Engineer: What surface of the target does this binder cover?

Analyst: It lies along an exposed β-strand of the protein-export protein SecB from a Rhodospirillaceae bacterium, and reaches a neighbouring helix. The structures and binding effects here are computed estimates that only experiments could confirm.

Engineer: The target sequence is MNSSENKLEYSIGVRNQYLKDISFENPQAPEIFTKNIKPEVDISVDIKANIKNGNTYEVILYLKVIYQFESKIIFMIETEYGGVFDLSKIEKKDLEFVTLVECPKILFPYLRQIVSNLTSYGGYPSVLIEPIDFNSIFKQHKNKQ

The starting design, an 86-residue minibinder, is MKDFELKVLEMFDDEEENATVVKFEVTDLEGNAGNVMVLTLFQRGPNSWRLRQETPEPPEGFGLEDVLPNPQKLKRAKDEYEEENQ

How do they fit together?

Analyst: The binder's fourth strand extends the target's sheet, with Trp49, Leu51 and Gln53 forming backbone hydrogen bonds to target Phe24, Ile22 and Lys20. Binder Arg50 and Arg52 form salt bridges with target Asp21. In the following loop, binder Pro58, Leu64, Leu68 and Pro69 rest on target Tyr18, Leu19, Ile22 and Tyr121, respectively. Each round mutates the parent sequence, the best binder so far, and is compared with it.

Engineer: The first round combines K23E, V38D and N70D. What happens?

Analyst: Together they are predicted to strengthen binding, and all three are kept. Positions 23 and 38 lie in strands and 70 in a loop, none in steady contact with the target before or after. The binder becomes more negative, and its Asn47 loses a hydrogen bond to the backbone of target Ala29, but the contacts don't explain the gain.

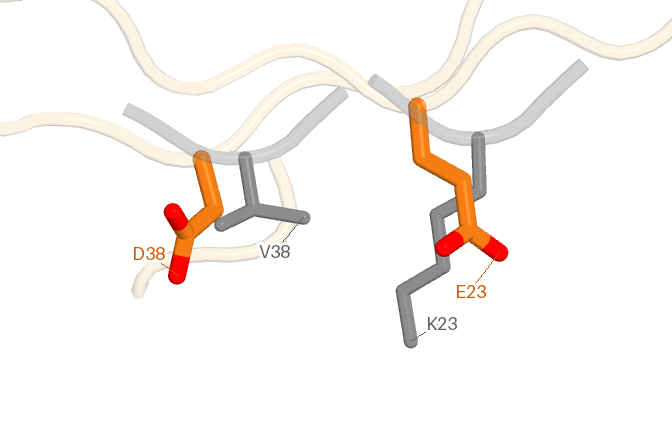
K23E and V38D, with no target residue close enough to draw; close-ups show old side chains in gray, new ones in orange and target residues in blue. Each close-up shows one of several predicted models, with close polar atoms joined by dashes; the text goes by what most predictions agree on, which may be fewer bonds.

Engineer: What does L51H do in the fourth strand?

Analyst: It is predicted to destabilize the complex severely, so leucine stays. Leu51 pairs with target Ile22 through its backbone, whereas the variant cannot be placed reliably on the target. Histidine offers the same backbone groups, so I infer that its polar ring suits this hydrophobic neighbourhood poorly.

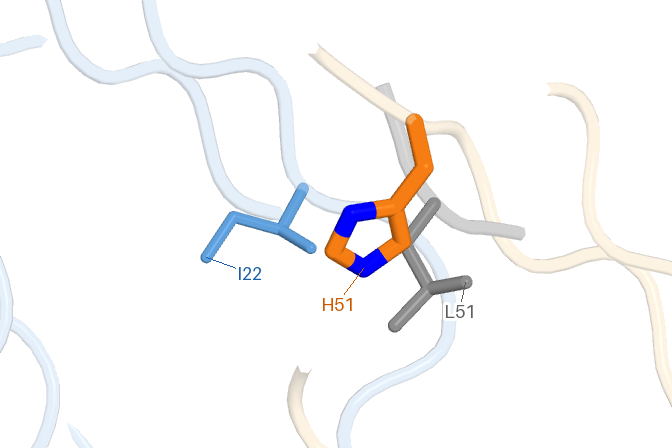
L51H beside target Ile22, with the variant laid onto the parent's pose.

Engineer: And G31P, in a loop?

Analyst: This variant is predicted to bind more tightly and becomes the parent sequence. Neither residue makes steady target contact. Elsewhere, binder Glu57 gains a salt bridge with target Lys52, while binder Leu64 gains a backbone hydrogen bond with target Leu19 and packs against Asp21. Proline restricts the backbone, so a stiffer loop may help indirectly.

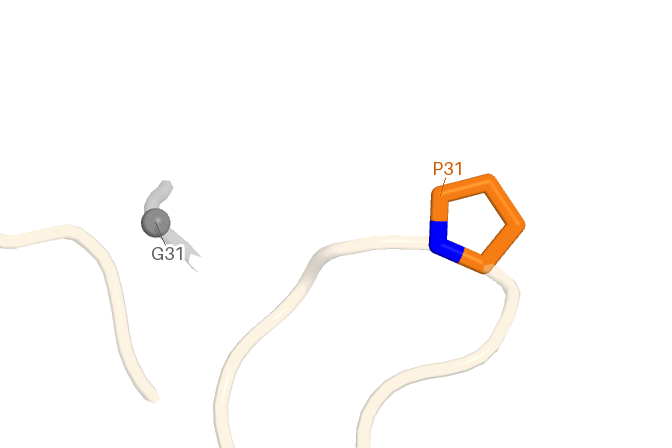
G31P, with the old binder laid onto the new pose and no target residue near enough to show.

Engineer: How does F12Y fare?

Analyst: Predicted binding is essentially unchanged, and the parent sequence stands. The mutation adds a hydroxyl to a ring in the first strand, and neither ring engages the target.

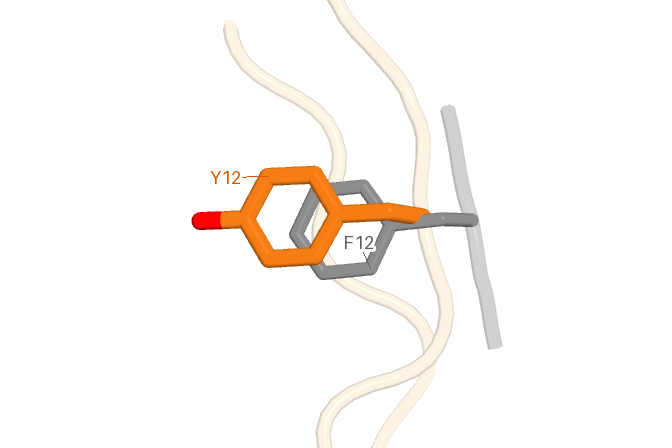
F12Y, with no target residue within drawing range.

Engineer: What about D28E in the second strand?

Analyst: It is expected neither to help nor to hurt, and is dropped. Glutamate carries the same charge one carbon farther out, but like aspartate it finds no steady partner on the target.

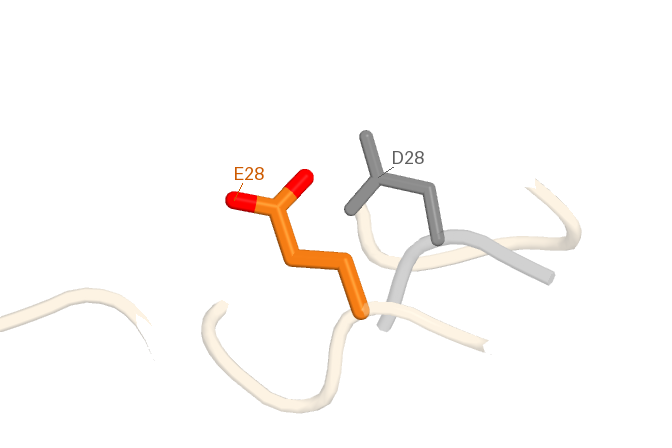
D28E, with no target residue nearby to draw.

Engineer: Does L6V make a difference?

Analyst: The complex is predicted to be about as stable as before, so Leu6 remains. Valine is smaller and generally suits strands, but this first-strand position is off the interface with either residue.

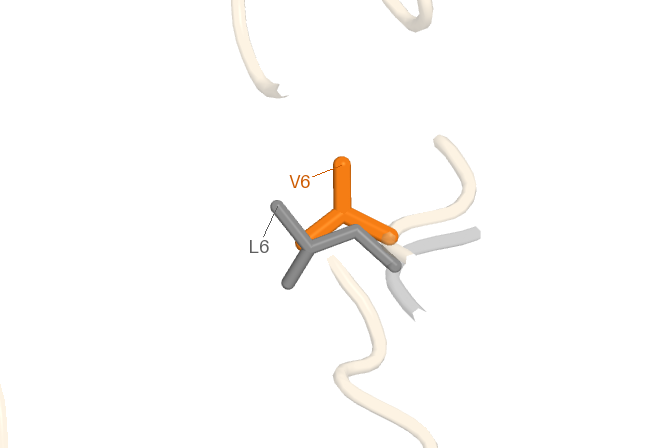
L6V, with no target residue close enough to appear.

Engineer: Next come R50Y, L51Y and Q53N together.

Analyst: They are predicted to weaken binding drastically and are discarded. In the parent sequence, Arg50 forms a salt bridge with target Asp21 and lies against Ser23, Leu51 pairs with Ile22, and Gln53 pairs with and packs against Lys20. The variant has no dependable binding position. Losing a charge, adding two bulky rings and shortening a side chain could each disturb this strand, and their effects can't be separated.

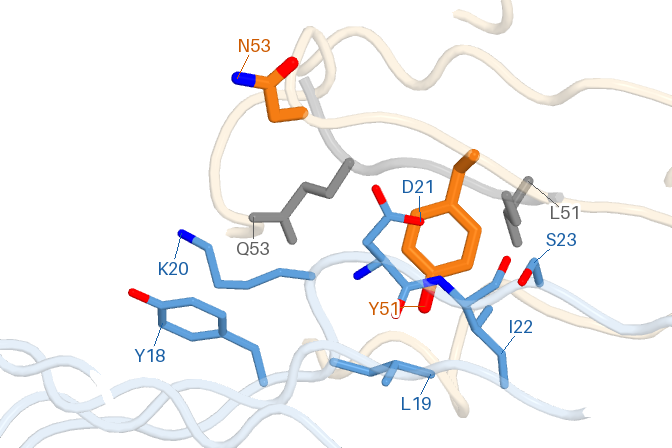
L51Y and Q53N laid onto the parent's pose, along target residues Tyr18 through Ser23.

Engineer: What follows from R52A, E57K and L64I?

Analyst: This set is expected to hurt badly and is not kept. Binder Arg52 originally rests on target Asp21, Glu57 pairs with target Lys52, and Leu64 covers Leu19 through Asp21. With the mutations, no trustworthy arrangement emerges. Alanine removes most of a side chain, lysine reverses a charge, and isoleucine branches closer to the backbone; any might contribute.

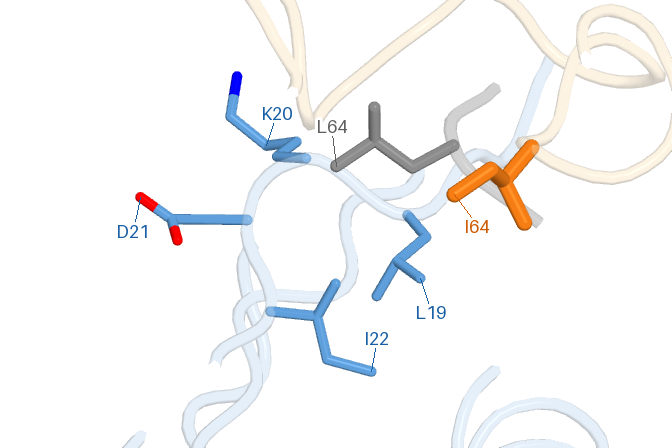
L64I laid onto the parent's pose, near target Leu19, Lys20, Asp21 and Ile22.

Engineer: Suppose L6V returns, with V36T and R52H.

Analyst: The trio is predicted to stabilize the complex and is carried forward. His52 preserves arginine's packing against target Asp21 and adds a hydrogen bond to it. Binder Arg50 also gains packing there, though Leu64 loses its backbone bond to target Leu19 and Glu65 its packing on that residue. Positions 6 and 36, both in strands, stay off the interface. Histidine's new bond is a plausible contributor, but this round doesn't isolate it.

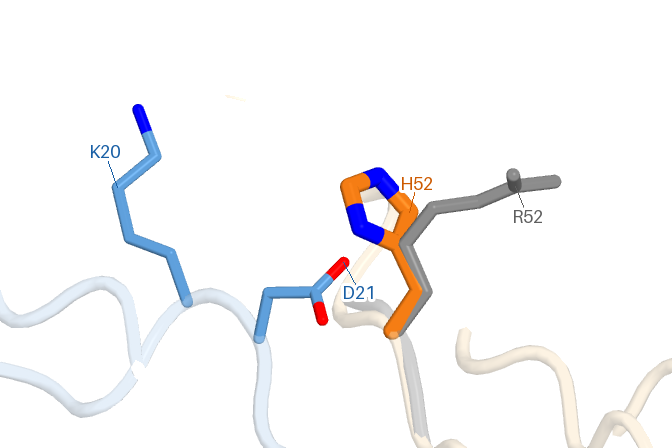
R52H beside target Lys20 and Asp21.

Engineer: What happens with K75F, in the binder's helix?

Analyst: It is expected to help, and joins the parent sequence. Neither lysine nor phenylalanine holds a contact with the target. Binder Glu57, Leu64 and Pro69 gain packing against target Asn16, Ile22 and Leu118, respectively, while Trp49 leaves Leu118 and Leu64 leaves Lys20. The hydrophobic ring may alter how the binder supports its loop, though that is an inference.

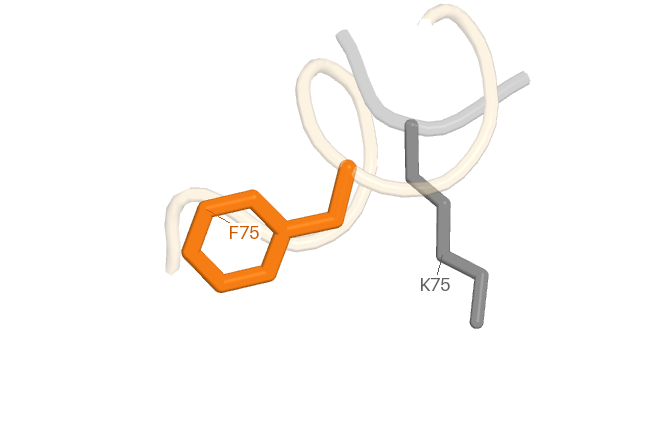
K75F, with no target residue near enough to include.

Engineer: How about R50V, E60N and E65M?

Analyst: The variant is predicted to bind far more weakly and is set aside. The binder shifts: position 50 trades target Asp21 and Ser23 for Glu40 and Asp42, and position 65 trades its packing and hydrogen bond at Leu19 for Tyr67 and Val127. Loop position 60 loses a faint contact with target Asn16. Binder Leu51 also loses its backbone bond to target Ile22, suggesting that the new contacts cannot replace strand pairing. No single mutation can be blamed.

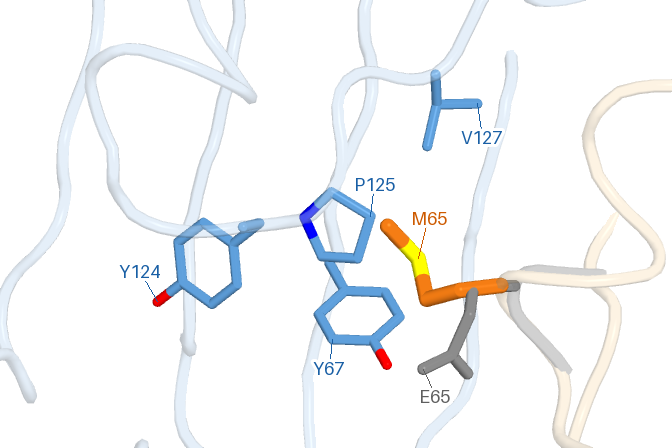
E65M near target Tyr67, Tyr124, Pro125 and Val127, with the old binder laid onto the new pose.

Engineer: What does P58A do in the long loop?

Analyst: It is predicted to weaken binding, so proline stays. Pro58 packs against target Tyr18 and makes a backbone hydrogen bond to Asn16, while alanine only grazes both. Several other packing contacts disappear too. Proline's ring probably provides both a surface for the tyrosine and a backbone shape suited to that bond.

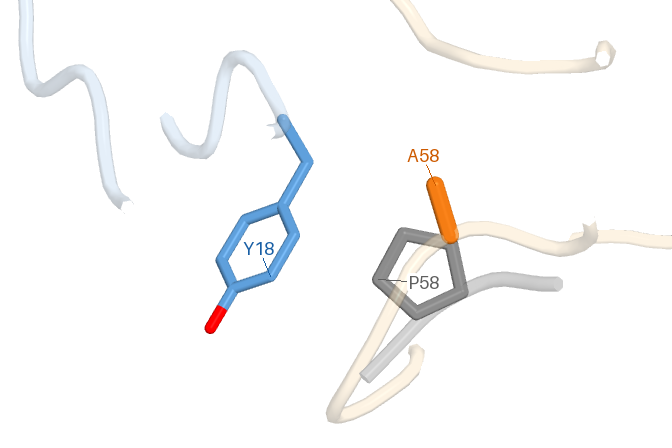
P58A beside target Tyr18.

Engineer: And the same substitution farther along, P69A?

Analyst: Little change in binding is predicted, and the parent sequence is retained. Pro69 touches Asn117, Leu118 and Tyr121 on the target's helix, whereas alanine has no steady contact. Some packing by binder Trp49 and Glu57 also goes. The contacts don't explain this tolerance, but it shows that a residue can touch several partners and still be replaceable in the predictions.

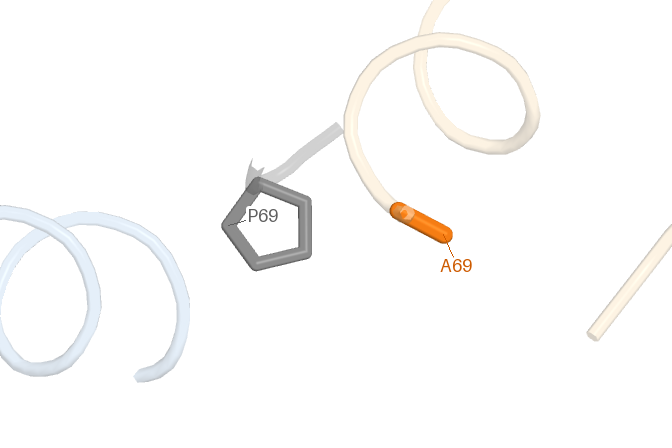
P69A, with the old binder laid onto the new pose and no target residue close enough to draw.

Engineer: What is the effect of L51M?

Analyst: It is predicted to bind about as tightly, and is not adopted. Methionine keeps the backbone bond to target Ile22 but loses leucine's packing there, and binder Trp49 switches from target Ile22 to Leu118. Set beside histidine, this suggests that a nonpolar, non-aromatic side chain matters more than leucine's exact fit.

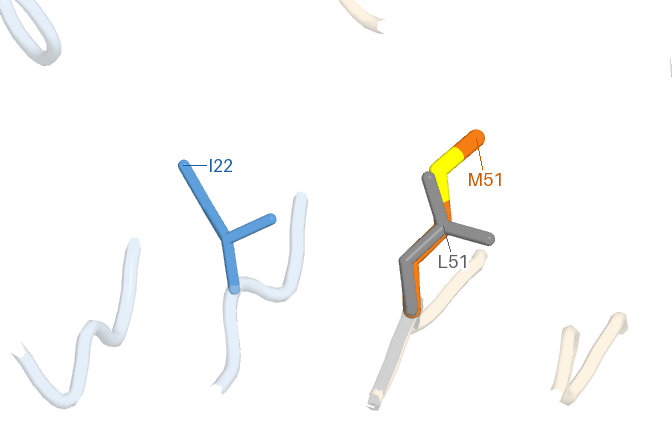
L51M next to target Ile22.

Engineer: What about F12Y, M37F and H52R as a group?

Analyst: They are expected to leave binding much as it is, and none is kept. Strand positions 12 and 37 remain off the interface. Arg52 still packs against target Asp21 but lacks histidine's hydrogen bond, so that bond appears dispensable in this combination.

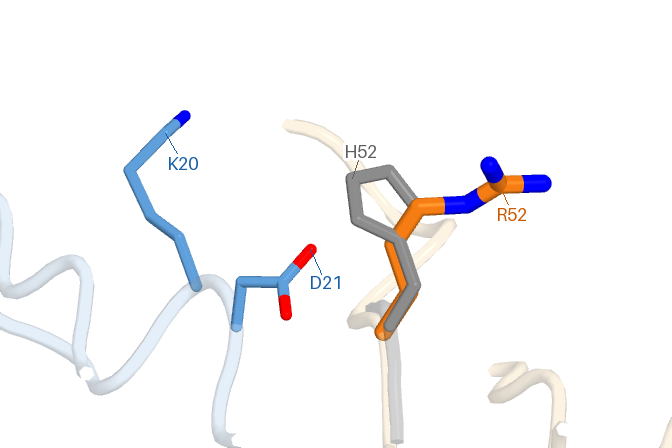
H52R alongside target Lys20 and Asp21.

Engineer: How does P71Y turn out?

Analyst: A large weakening of binding is predicted, so Pro71 remains. This loop proline rests on target Tyr121. The variant docks differently, with tyrosine against target Ile129 and Glu130 and hydrogen-bonded to the latter's backbone. A bulkier residue without proline's backbone constraint may be unable to support the original fit.

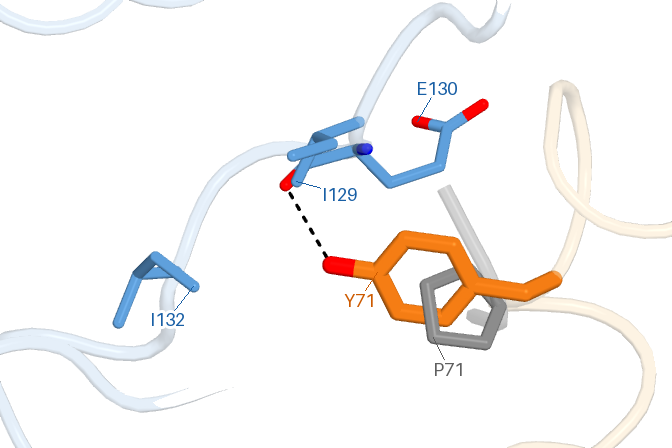
P71Y near target Ile129, Glu130 and Ile132, with the old binder laid onto the new pose.

Engineer: And R50I on its own?

Analyst: It is predicted to destabilize the complex greatly and is rejected. Arg50 packs against target Asp21 and Ser23 and forms a salt bridge with Asp21; with isoleucine, the binder's placement becomes uncertain. This polar, acidic patch likely favors a long, positive side chain, consistent with the earlier losses in combinations containing tyrosine or valine here.

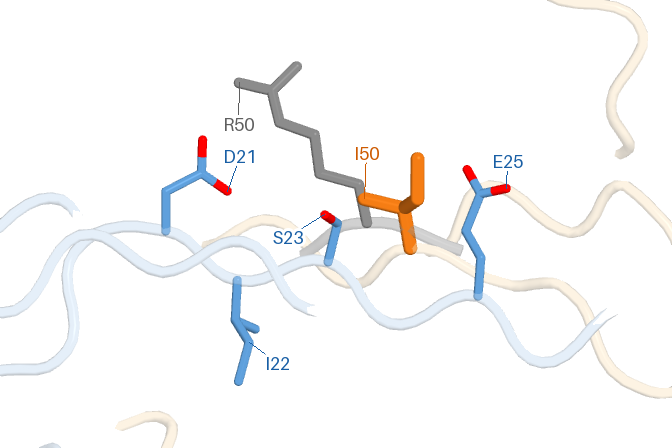
R50I among target Asp21, Ile22, Ser23 and Glu25.

Engineer: What comes of V6L, F12Y and H52R?

Analyst: They are predicted to have no appreciable effect on binding, and the parent sequence stands. Positions 6 and 12 stay clear of the target, while Arg52 again keeps the packing against target Asp21 without the hydrogen bond. Other packing contacts rearrange. Since this undoes two of the three mutations adopted with R52H, it further cautions against crediting histidine for that gain.

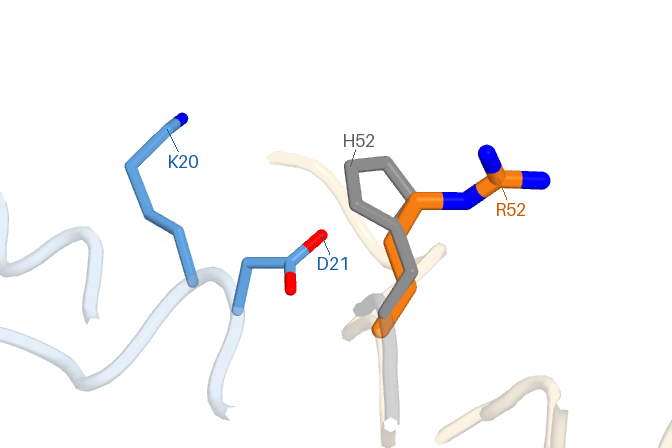
H52R near target Lys20 and Asp21.

Engineer: Which design is best overall?

Analyst: The one carrying L6V, K23E, G31P, V36T, V38D, R52H, N70D and K75F. It is predicted to bind far more tightly than the starting design, with a confidently modelled interface.

Its sequence is MKDFEVKVLEMFDDEEENATVVEFEVTDLEPNAGNTMDLTLFQRGPNSWRLHQETPEPPEGFGLEDVLPDPQKLFRAKDEYEEENQ

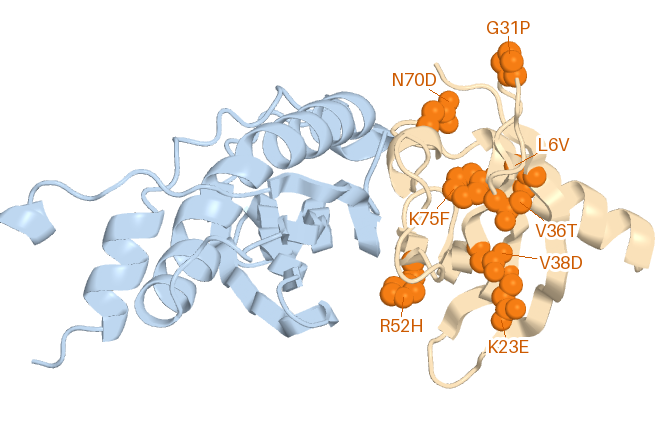
The final complex, with the target in pale blue, the binder in pale orange and side chains that differ from the start as orange spheres.

Engineer: So what does this target want from a binder?

Analyst: The predictions favor a strand that pairs with target Lys20, Ile22 and Phe24 through binder positions 53, 51 and 49. They favor arginine at 50 against target Asp21, leucine or methionine at 51, and histidine or arginine at 52. Binder Arg44 and Ser48 also engage target Glu25, though neither is varied.

In the loop, they favor prolines at 58 and 71 against target Tyr18 and Tyr121, while 69 tolerates alanine. Away from the interface, Pro31 and Phe75 are each predicted to help, apparently indirectly. The predictions argue against uncharged replacements at 50, histidine at 51, alanine at 58, tyrosine at 71, and combinations that pull the binder out of its strand pairing.